Q: How does a small protein cover a stretch of greasy helical surface while accommodating the charges scattered along it? That is the problem this histidine kinase poses for a minibinder.

Target: MKEAEDKCQQELVALKKEFEEFVYIVSHDIKSPMRAISNITTWIEEDLGAVENQEVLANLSLLKNRVNRMENMMNGLLELSRVDRVELEFYEVNISKMMANSIALLEPNSNVEFTLNTTLINENCLTLGAKLQKVILSVLDNAVRFHDKENRKVGVEVVETESDYEIKVSDNGPGIPEQVASKIFSIFYTVNSKDVVDTTGAGLAISCKIMKLVGGKIKYSAGINNGSIFTLIWPKIIILKN

Starting binder: SRLIVLLREIIAELERIIRILETYGESEYTIMPKDLLQEIIDIIREIIVLLRQVIAELRALGGEGADRLFDRRR

Predicted structure:
């Protein structure tokens, strides 16, 4: 039994390495032609300046959009593949200060009213600070980007339990239809335009993998009046398997 | 014409990348989700379609016009 478990573990490690090498090769091989396309489209646009060809200019704009989407997908895939190998340093984090700083990064250039309410006994936690901040920023950015109301509001509540920090991010946006709510953590998930939610990045998928790495949880629930609530359960003690 | 040659070389490189991705997708034990792999392929195919449309439009401007656009790079 122990030898069969060791062989199975070795096969899983080998498959994970093969996937990571494939992702690296694919992202590297795609980078060169994407850069070439970006350069050529810029050159054509500059040369066509005052002489307008509407069909060429429209096609160049679409092409740049698709190149940007491809680059974002490749960067997201690379980041997802490396979650358990990079930025694994433990350091002391002031939870309230991290939340306030994360809001401050997003509040400029947004038309969103933020509120922050923390109820903490232990303000400081020795934890994977870079990972925690990435998850927080990903959830906050999602709340800021997907709004459908003039009075846009995002509320952040942080409470402490015996073993965890519980962070809730609530918004008054359009929410996520129940039939697709289980899919929002899949990489590059998109919703058609009629159903309104277009999540084209990897942020929630990376956040979900981070939460699994640390032994925590990320959950979605519907908010009041079609909004969203994301709940992060972040353990105070993290034990990495490697 | 030189610009058009460069654009067609880019298309050929993208088609090679699609073949690599399709070969990996045929593996019985690939860890990569097939939906993700197919979406990557679909975006590359869309890029190829757009590149061909740009080539067609540059040809409509005439060979001398397309050459002048490229020559102004130098």
């Amino acid at each position: 039994m122990k030898e069969a478990e060791d062989k199975c573990q070795q096969e899983l490690v080998a498959l994970k390495k093969e996937f990571e090498e494939f992702v690296y090769i694919v992202s590297h091989d795609i980078k060169s032609p994407m850069r070439a396309i970006s350069n050529i489209t810029t050159w054509i646009e500059e040369d066509l300046g005052a002489v307008e060809n509407q069909e060429v200019l429209a096609n160049l704009s679409l092409l740049k959009n698709r190149v940007n989407r491809m680059e974002n997908m490749m960067n997201g895939l690379l980041e997802l593949s490396r979650v358990d190998r990079v930025e694994l340093e433990f350091y002391e984090v002031n939870i309230s200060k991290m939340m306030a700083n994360s809001i401050a990064l997003l509040e400029p250039n947004s038309n969103v009213e933020f509120t922050l309410n923390t109820t903490l006994i232990n303000e400081n936690c020795l934890t994977l600070g870079a990972k925690l901040q990435k998850v927080i920023l990903s959830v906050l950015d999602n709340a800021v980007r997907f709004h459908d109301k003039e009075n846009r509001k995002v509320g952040v509540e942080v409470v402490e339990t015996e073993s965890d920090y519980e962070i809730k991010v609530s918004d008054n946006g359009p929410g996520i239809p129940e039939q697709v709510a289980s899919k929002i953590f899949s990489i590059f998930y998109t919703v058609n335009s009629k159903d309104v939610v277009d999540t084209t990045g990897a942020g929630l998928a990376i956040s979900c993998k981070i939460m699994k790495l640390v032994g925590g949880k990320i959950k979605y629930s519907a908010g009041i009046n079609n909004g969203s609530i994301f709940t992060l359960i972040w353990p105070k003690i993290i034990i990495l398997k490697n | 014409s030189r610009l058009i040659v460069l654009l067609r070389e880019i298309i050929a490189e993208l088609e090679r990348i699609i073949r690599i991705l399709e070969t990996y997708g045929e593996s019985e034990y690939t860890i990569m989700p097939k939906d993700l792999l197919q979406e990557i392929i679909d975006i590359i195919r869309e890029i190829i379609v757009l590149l061909r449309q740009v080539i067609a439009e540059l040809r409509a401007l005439g060979g001398e016009g397309a050459d002048r656009l490229f020559d102004r790079r130098r």

A: Burying nonpolar surface generally helps, while burying an unpaired charge costs energy. All structures and outcomes here are computed, and none is confirmed by experiment.

Q: Each round mutates the best binder so far, the incumbent. Leucine 36 to phenylalanine would impair recognition. True?

A: Not true; predicted recognition improves, and the mutation stays. Leu36 lies against target Ile187 and Phe188. The larger ring keeps Phe188 and reaches target Met73 and Leu77, probably filling that nonpolar patch better.

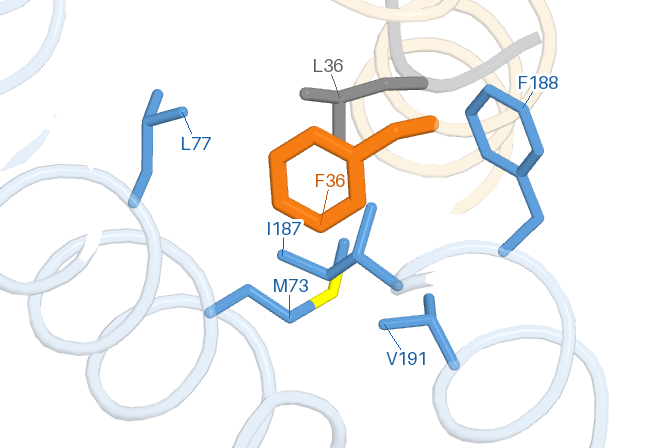
Leucine 36 to phenylalanine, old side chain gray and new orange, with target residues including Met73, Leu77 and Phe188 in blue. The close-ups each come from a single predicted structure, whose polar contacts are dashed; the discussion ignores those that don't recur across predictions.

Q: Is a variant with glutamate 28 to leucine, phenylalanine 36 to serine and glycine 65 to valine stronger or weaker?

A: Weaker, as modelled. Leu28 finds target Glu18, Phe19 and Phe22, but Ser36 gives up the ring's packing, and binder Glu39 loses its salt bridge to target Arg69. Val65 makes no lasting contact.

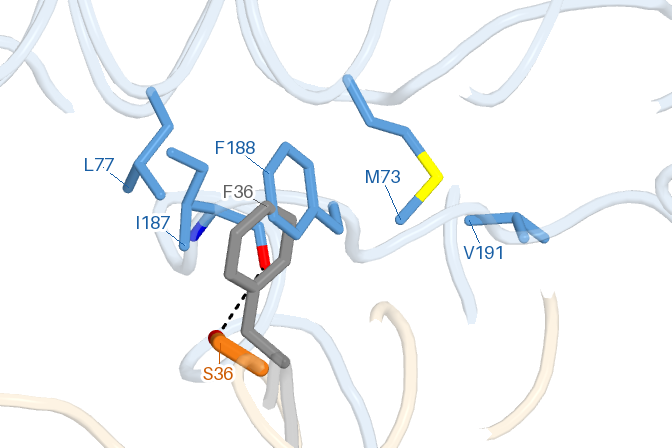
Phenylalanine 36 to serine, with target Met73, Leu77 and Phe188.

Q: Sort leucine 3 to arginine, isoleucine 44 to leucine and isoleucine 47 to lysine: stronger, weaker or no change?

A: Far weaker in prediction, with no reliable placement of the binder. Leu3 had touched target Ile44, and Ile47 target Met34, Leu63 and Arg66. Charges plausibly suit neither largely nonpolar spot.

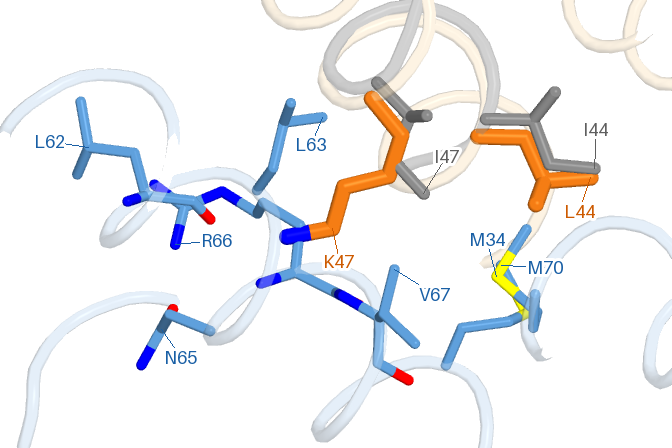
Isoleucine 47 to lysine and isoleucine 44 to leucine, overlaid on the earlier pose, with target Leu63, Arg66 and Met70.

Q: Rank isoleucine 10 to glutamate, leucine 14 to proline and glutamate 39 to glutamine against the incumbent.

A: The incumbent is predicted to bind more strongly. Glu10 puts a charge against target Ala36 and Ile37, Pro14 may strain the first helix, and Gln39 loses the bridge to target Arg69. Any could contribute.

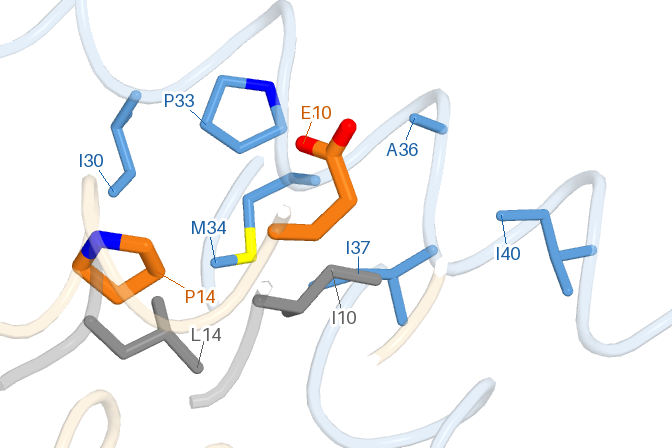
Isoleucine 10 to glutamate and leucine 14 to proline, with target Pro33, Ala36 and Ile37.

Q: Should I expect lysine 34 to valine and leucine 69 to isoleucine to boost binding?

A: Yes, a boost is predicted, and both carry forward. Position 34 has no steady contact either way. Leu69 touches only target Asp47, whereas Ile69 adds target Ile44 and Leu48, which suggests better nonpolar burial.

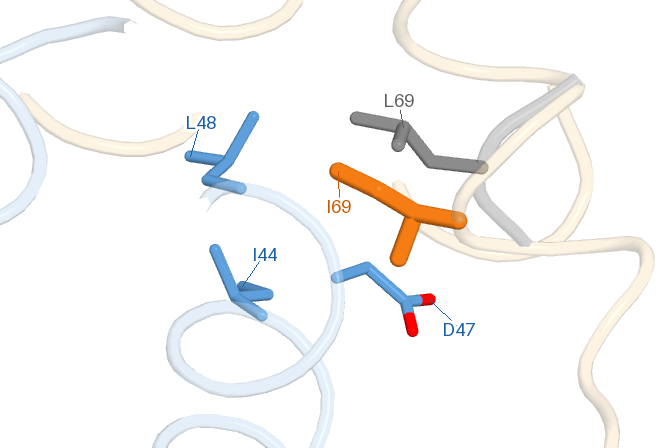
Leucine 69 to isoleucine, with target Ile44, Asp47 and Leu48.

Q: Threonine 30 to serine with arginine 73 to histidine would impair recognition. True?

A: Not true; modelled recognition holds steady, and the incumbent remains. Position 30 stays unengaged. Arg73 has no stable partner in this incumbent, while His73 meets target Trp43 and Glu46 and hydrogen-bonds to Asp47, without evident benefit.

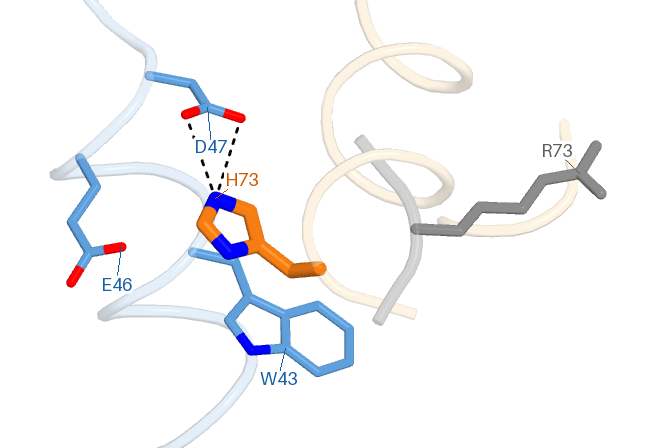
Arginine 73 to histidine, with target Trp43, Glu46 and Asp47.

Q: Which describes leucine 21 to isoleucine, aspartate 35 to glutamate and phenylalanine 36 to serine: stronger or weaker?

A: Stronger in prediction, so all three stay. The binder shifts, and Ser36 trades the ring's packing for a hydrogen bond to target Ile187's backbone. Ile21 retains target Phe22 and Val26, and Glu35 has no steady partner. Serine also appeared in a losing variant, so its value may depend on context.

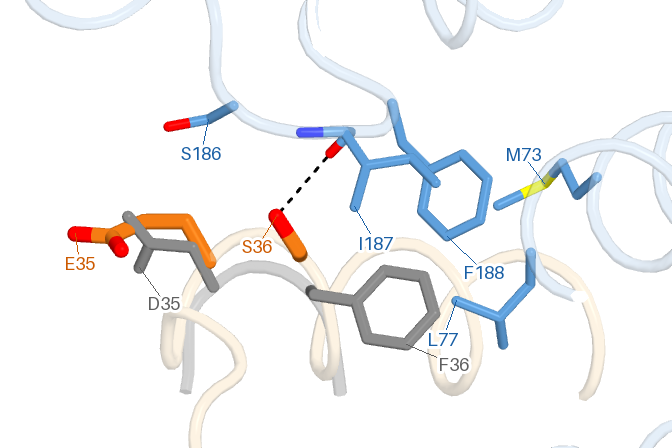
Phenylalanine 36 to serine and aspartate 35 to glutamate, with target Ser186, Ile187 and Phe188.

Q: Where do isoleucine 40 to methionine, glutamate 57 to phenylalanine and arginine 73 to histidine fall: stronger, weaker or no change?

A: Stronger, as computed, making a new incumbent. Flexible Met40 exchanges target Met70 for Met73 and Leu77. Phe57 gives up a hydrogen bond to target Asn59, but removes a negative charge near target Glu55 and reaches Leu48. His73 hydrogen-bonds to target Asp47 and Trp43's backbone. The credit cannot be divided.

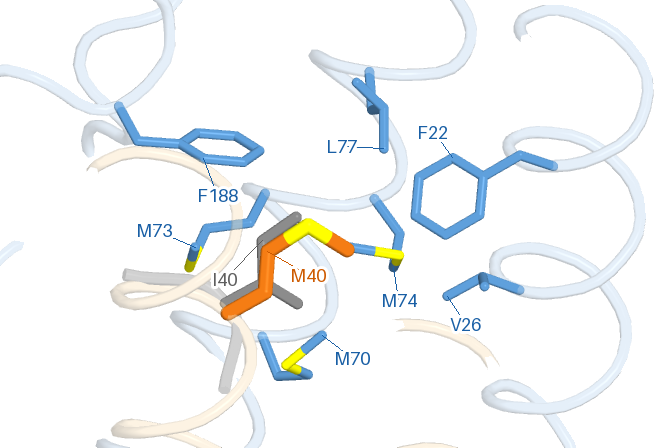
Isoleucine 40 to methionine, with target Met73, Met74, Leu77 and Phe188.

Q: How does glutamate 13 to arginine, with isoleucine 44 to leucine and leucine 61 to lysine, rank against the incumbent?

A: The incumbent is predicted to be far stronger. Arg13 and Lys61 form salt bridges to target Asp29 and Glu52, and Leu44 keeps target Met70. However, the binder shifts and its first helix loses contacts with target Ile40 and Trp43, perhaps outweighing those bridges.

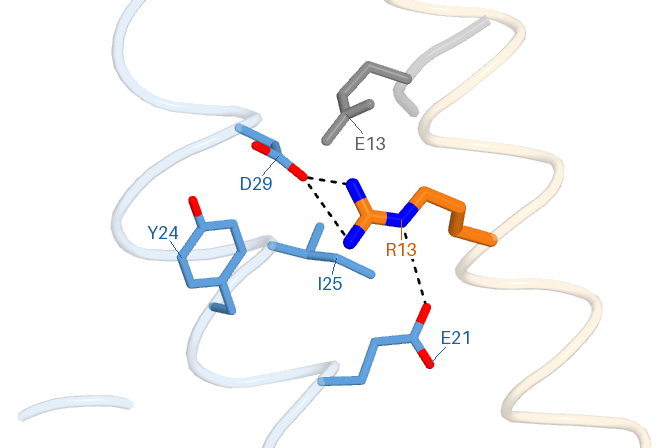
Glutamate 13 to arginine, the old binder overlaid on the new pose, with target Ile25 and Asp29.

Q: Should glutamate 39 to proline boost binding?

A: No, expect no change. Pro39 leaves target Arg69 and Met73 for Phe188, so the salt bridge looks dispensable here.

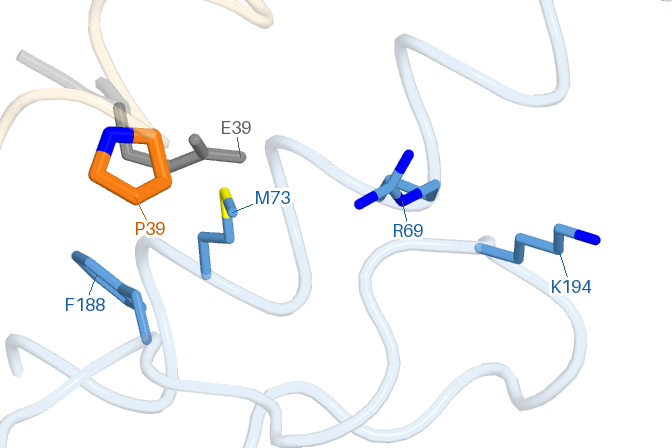
Glutamate 39 to proline, with target Arg69, Met73 and Phe188.

Q: Glutamate 13 to arginine, methionine 32 to leucine and isoleucine 43 to threonine would impair recognition. True?

A: True, predicted recognition falls sharply. The binder docks differently: position 13 leaves target Pro33, position 43 leaves target Arg69, Met70 and Met73, and Leu32 swaps target Phe19 for Met74.

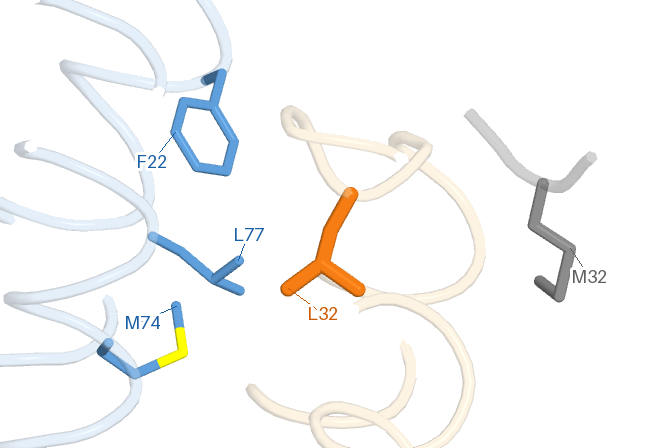
Methionine 32 to leucine, the old binder overlaid on the new pose, with target Phe22, Met74 and Leu77.

Q: Stronger or weaker: leucine 7 to alanine, tyrosine 24 to asparagine and glutamate 46 to lysine?

A: Weaker, by prediction. Ala7 only grazes target Ile40, Asn24 loses target Phe19, and Lys46 replaces a salt bridge to target Arg66 with a like charge. Each is a plausible cost.

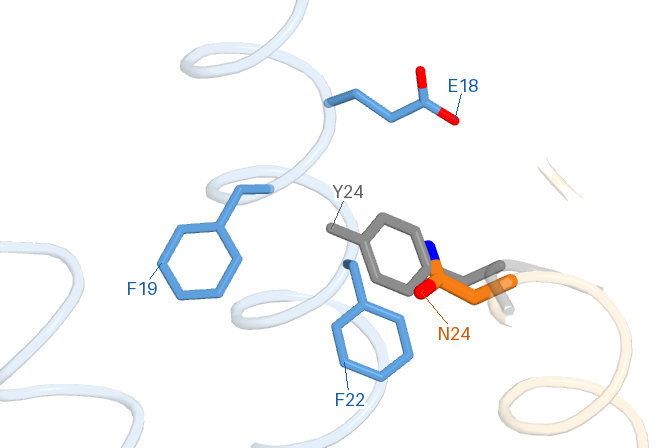
Tyrosine 24 to asparagine, with target Glu18, Phe19 and Phe22.

Q: Sort glutamate 13 to arginine, glutamate 39 to proline and isoleucine 43 to threonine: stronger, weaker or no change?

A: No change is predicted. Arg13 hydrogen-bonds to target Ser32, and Pro39 rests on target Phe188. Thr43 loses target Met73 but hydrogen-bonds to Arg69, possibly compensating for the bridge that Glu39 made.

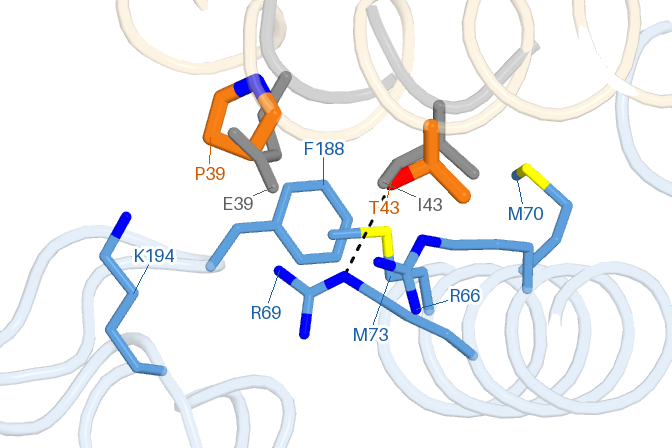
Isoleucine 43 to threonine and glutamate 39 to proline, with target Arg69, Met70 and Phe188.

Q: Rank methionine 32 to leucine, alanine 60 to glutamate and leucine 61 to lysine against the incumbent.

A: They look equivalent as modelled. Leu32, similarly nonpolar, preserves methionine's contacts with target Phe19, Phe22 and Leu77. Positions 60 and 61 stay off the interface.

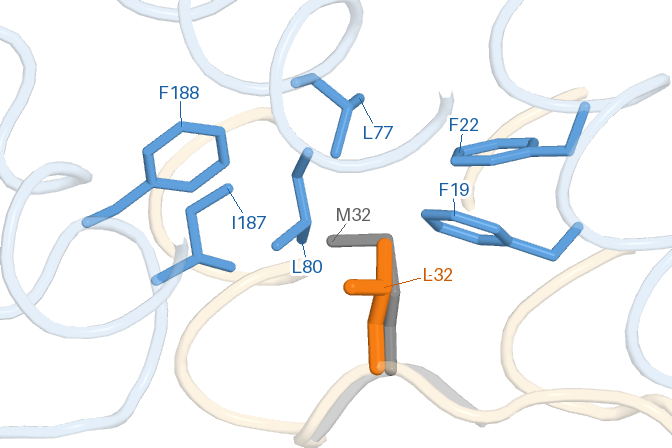
Methionine 32 to leucine, with target Phe19, Phe22 and Leu77.

Q: Should I expect a boost from glutamate 39 to alanine, phenylalanine 70 to tyrosine and arginine 72 to histidine?

A: No, expect similar binding. Ala39 drops the bridge to target Arg69, Tyr70 keeps a ring on target Trp43, and His72 turns a salt bridge with target Asp47 into a hydrogen bond.

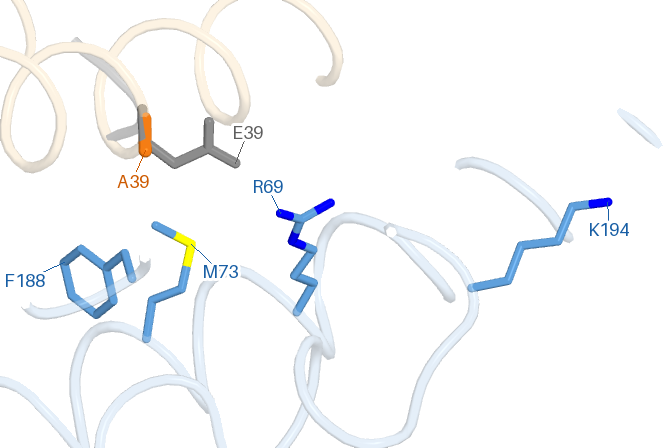
Glutamate 39 to alanine, with target Arg69, Met73 and Phe188.

Q: Glutamate 13 to arginine alone would impair recognition. True?

A: True, predicted recognition declines. Glu13 lies on target Pro33 near Asp29, so reversing its charge looks attractive, yet the binder adopts another pose where Arg13 has no steady partner. The contacts don't explain why.

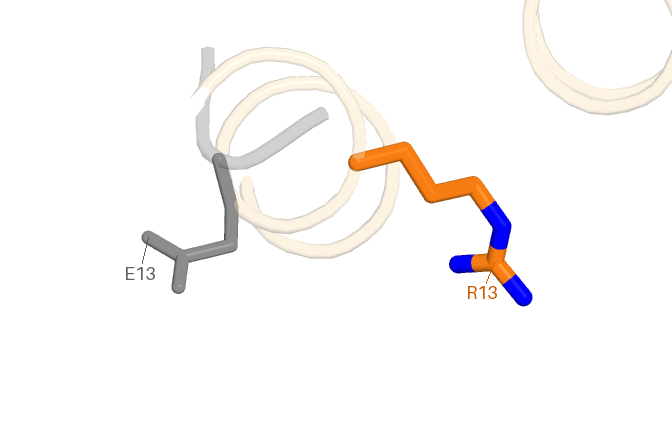
Glutamate 13 to arginine, the old binder overlaid on the new pose.

Q: Do valine 49 to alanine, alanine 60 to glutamate and arginine 72 to histidine make a stronger or weaker binder?

A: Neither; computed binding is equivalent. Positions 49 and 60 remain unengaged, and His72's hydrogen bond to target Asp47 apparently substitutes for the salt bridge.

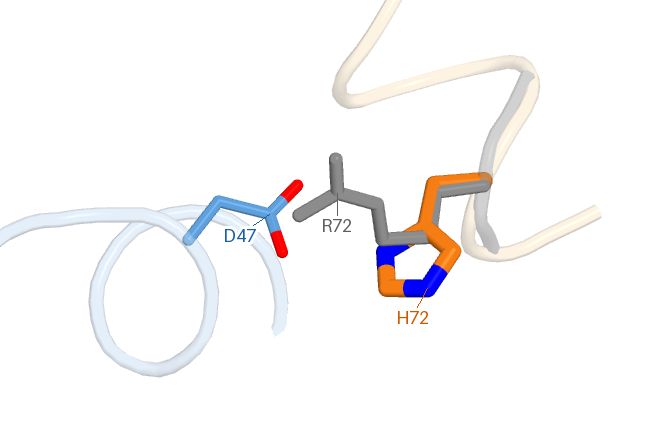
Arginine 72 to histidine, with target Asp47.

Q: Which design comes out best?

A: The incumbent from round eight, predicted to bind far better than the start. It carries Ile21, Val34, Glu35, Ser36, Met40, Phe57, Ile69 and His73.

Its sequence: SRLIVLLREIIAELERIIRIIETYGESEYTIMPVESLQEMIDIIREIIVLLRQVIAFLRALGGEGADRIFDRHR

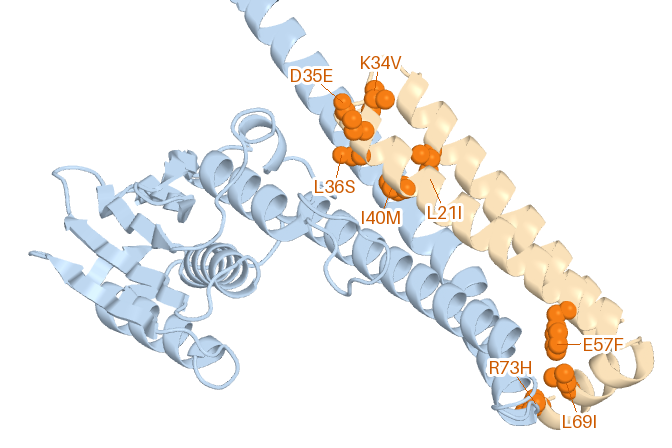
The final complex, target pale blue and binder pale orange, with side chains that differ from the start as orange spheres.

Q: What does this target want from a binder?

A: The predictions favor a long nonpolar face. Aliphatic binder residues 3, 7, 10, 14, 17 and 21 follow the target from Trp43 back to Phe22, while Tyr24 and methionine or leucine at 32 cover target Phe19. Binder Met40, Ile43 and Ile47 meet the methionine-rich patch, and Phe57 and Ile69 cover the region around target Ile44 and Leu48.

Among polar contacts, the favored design pairs Glu46 with target Arg66, Ser36 with target Ile187's backbone, and His73 with target Asp47. Binder positions 39, 60 and 72 tolerate change. The predictions argue against Arg13, which never features in an improvement, and, less certainly because the mutations come in groups, against charges at 3, 10 or 47, proline at 14, lysine at 46 and smaller side chains at 7 or 24.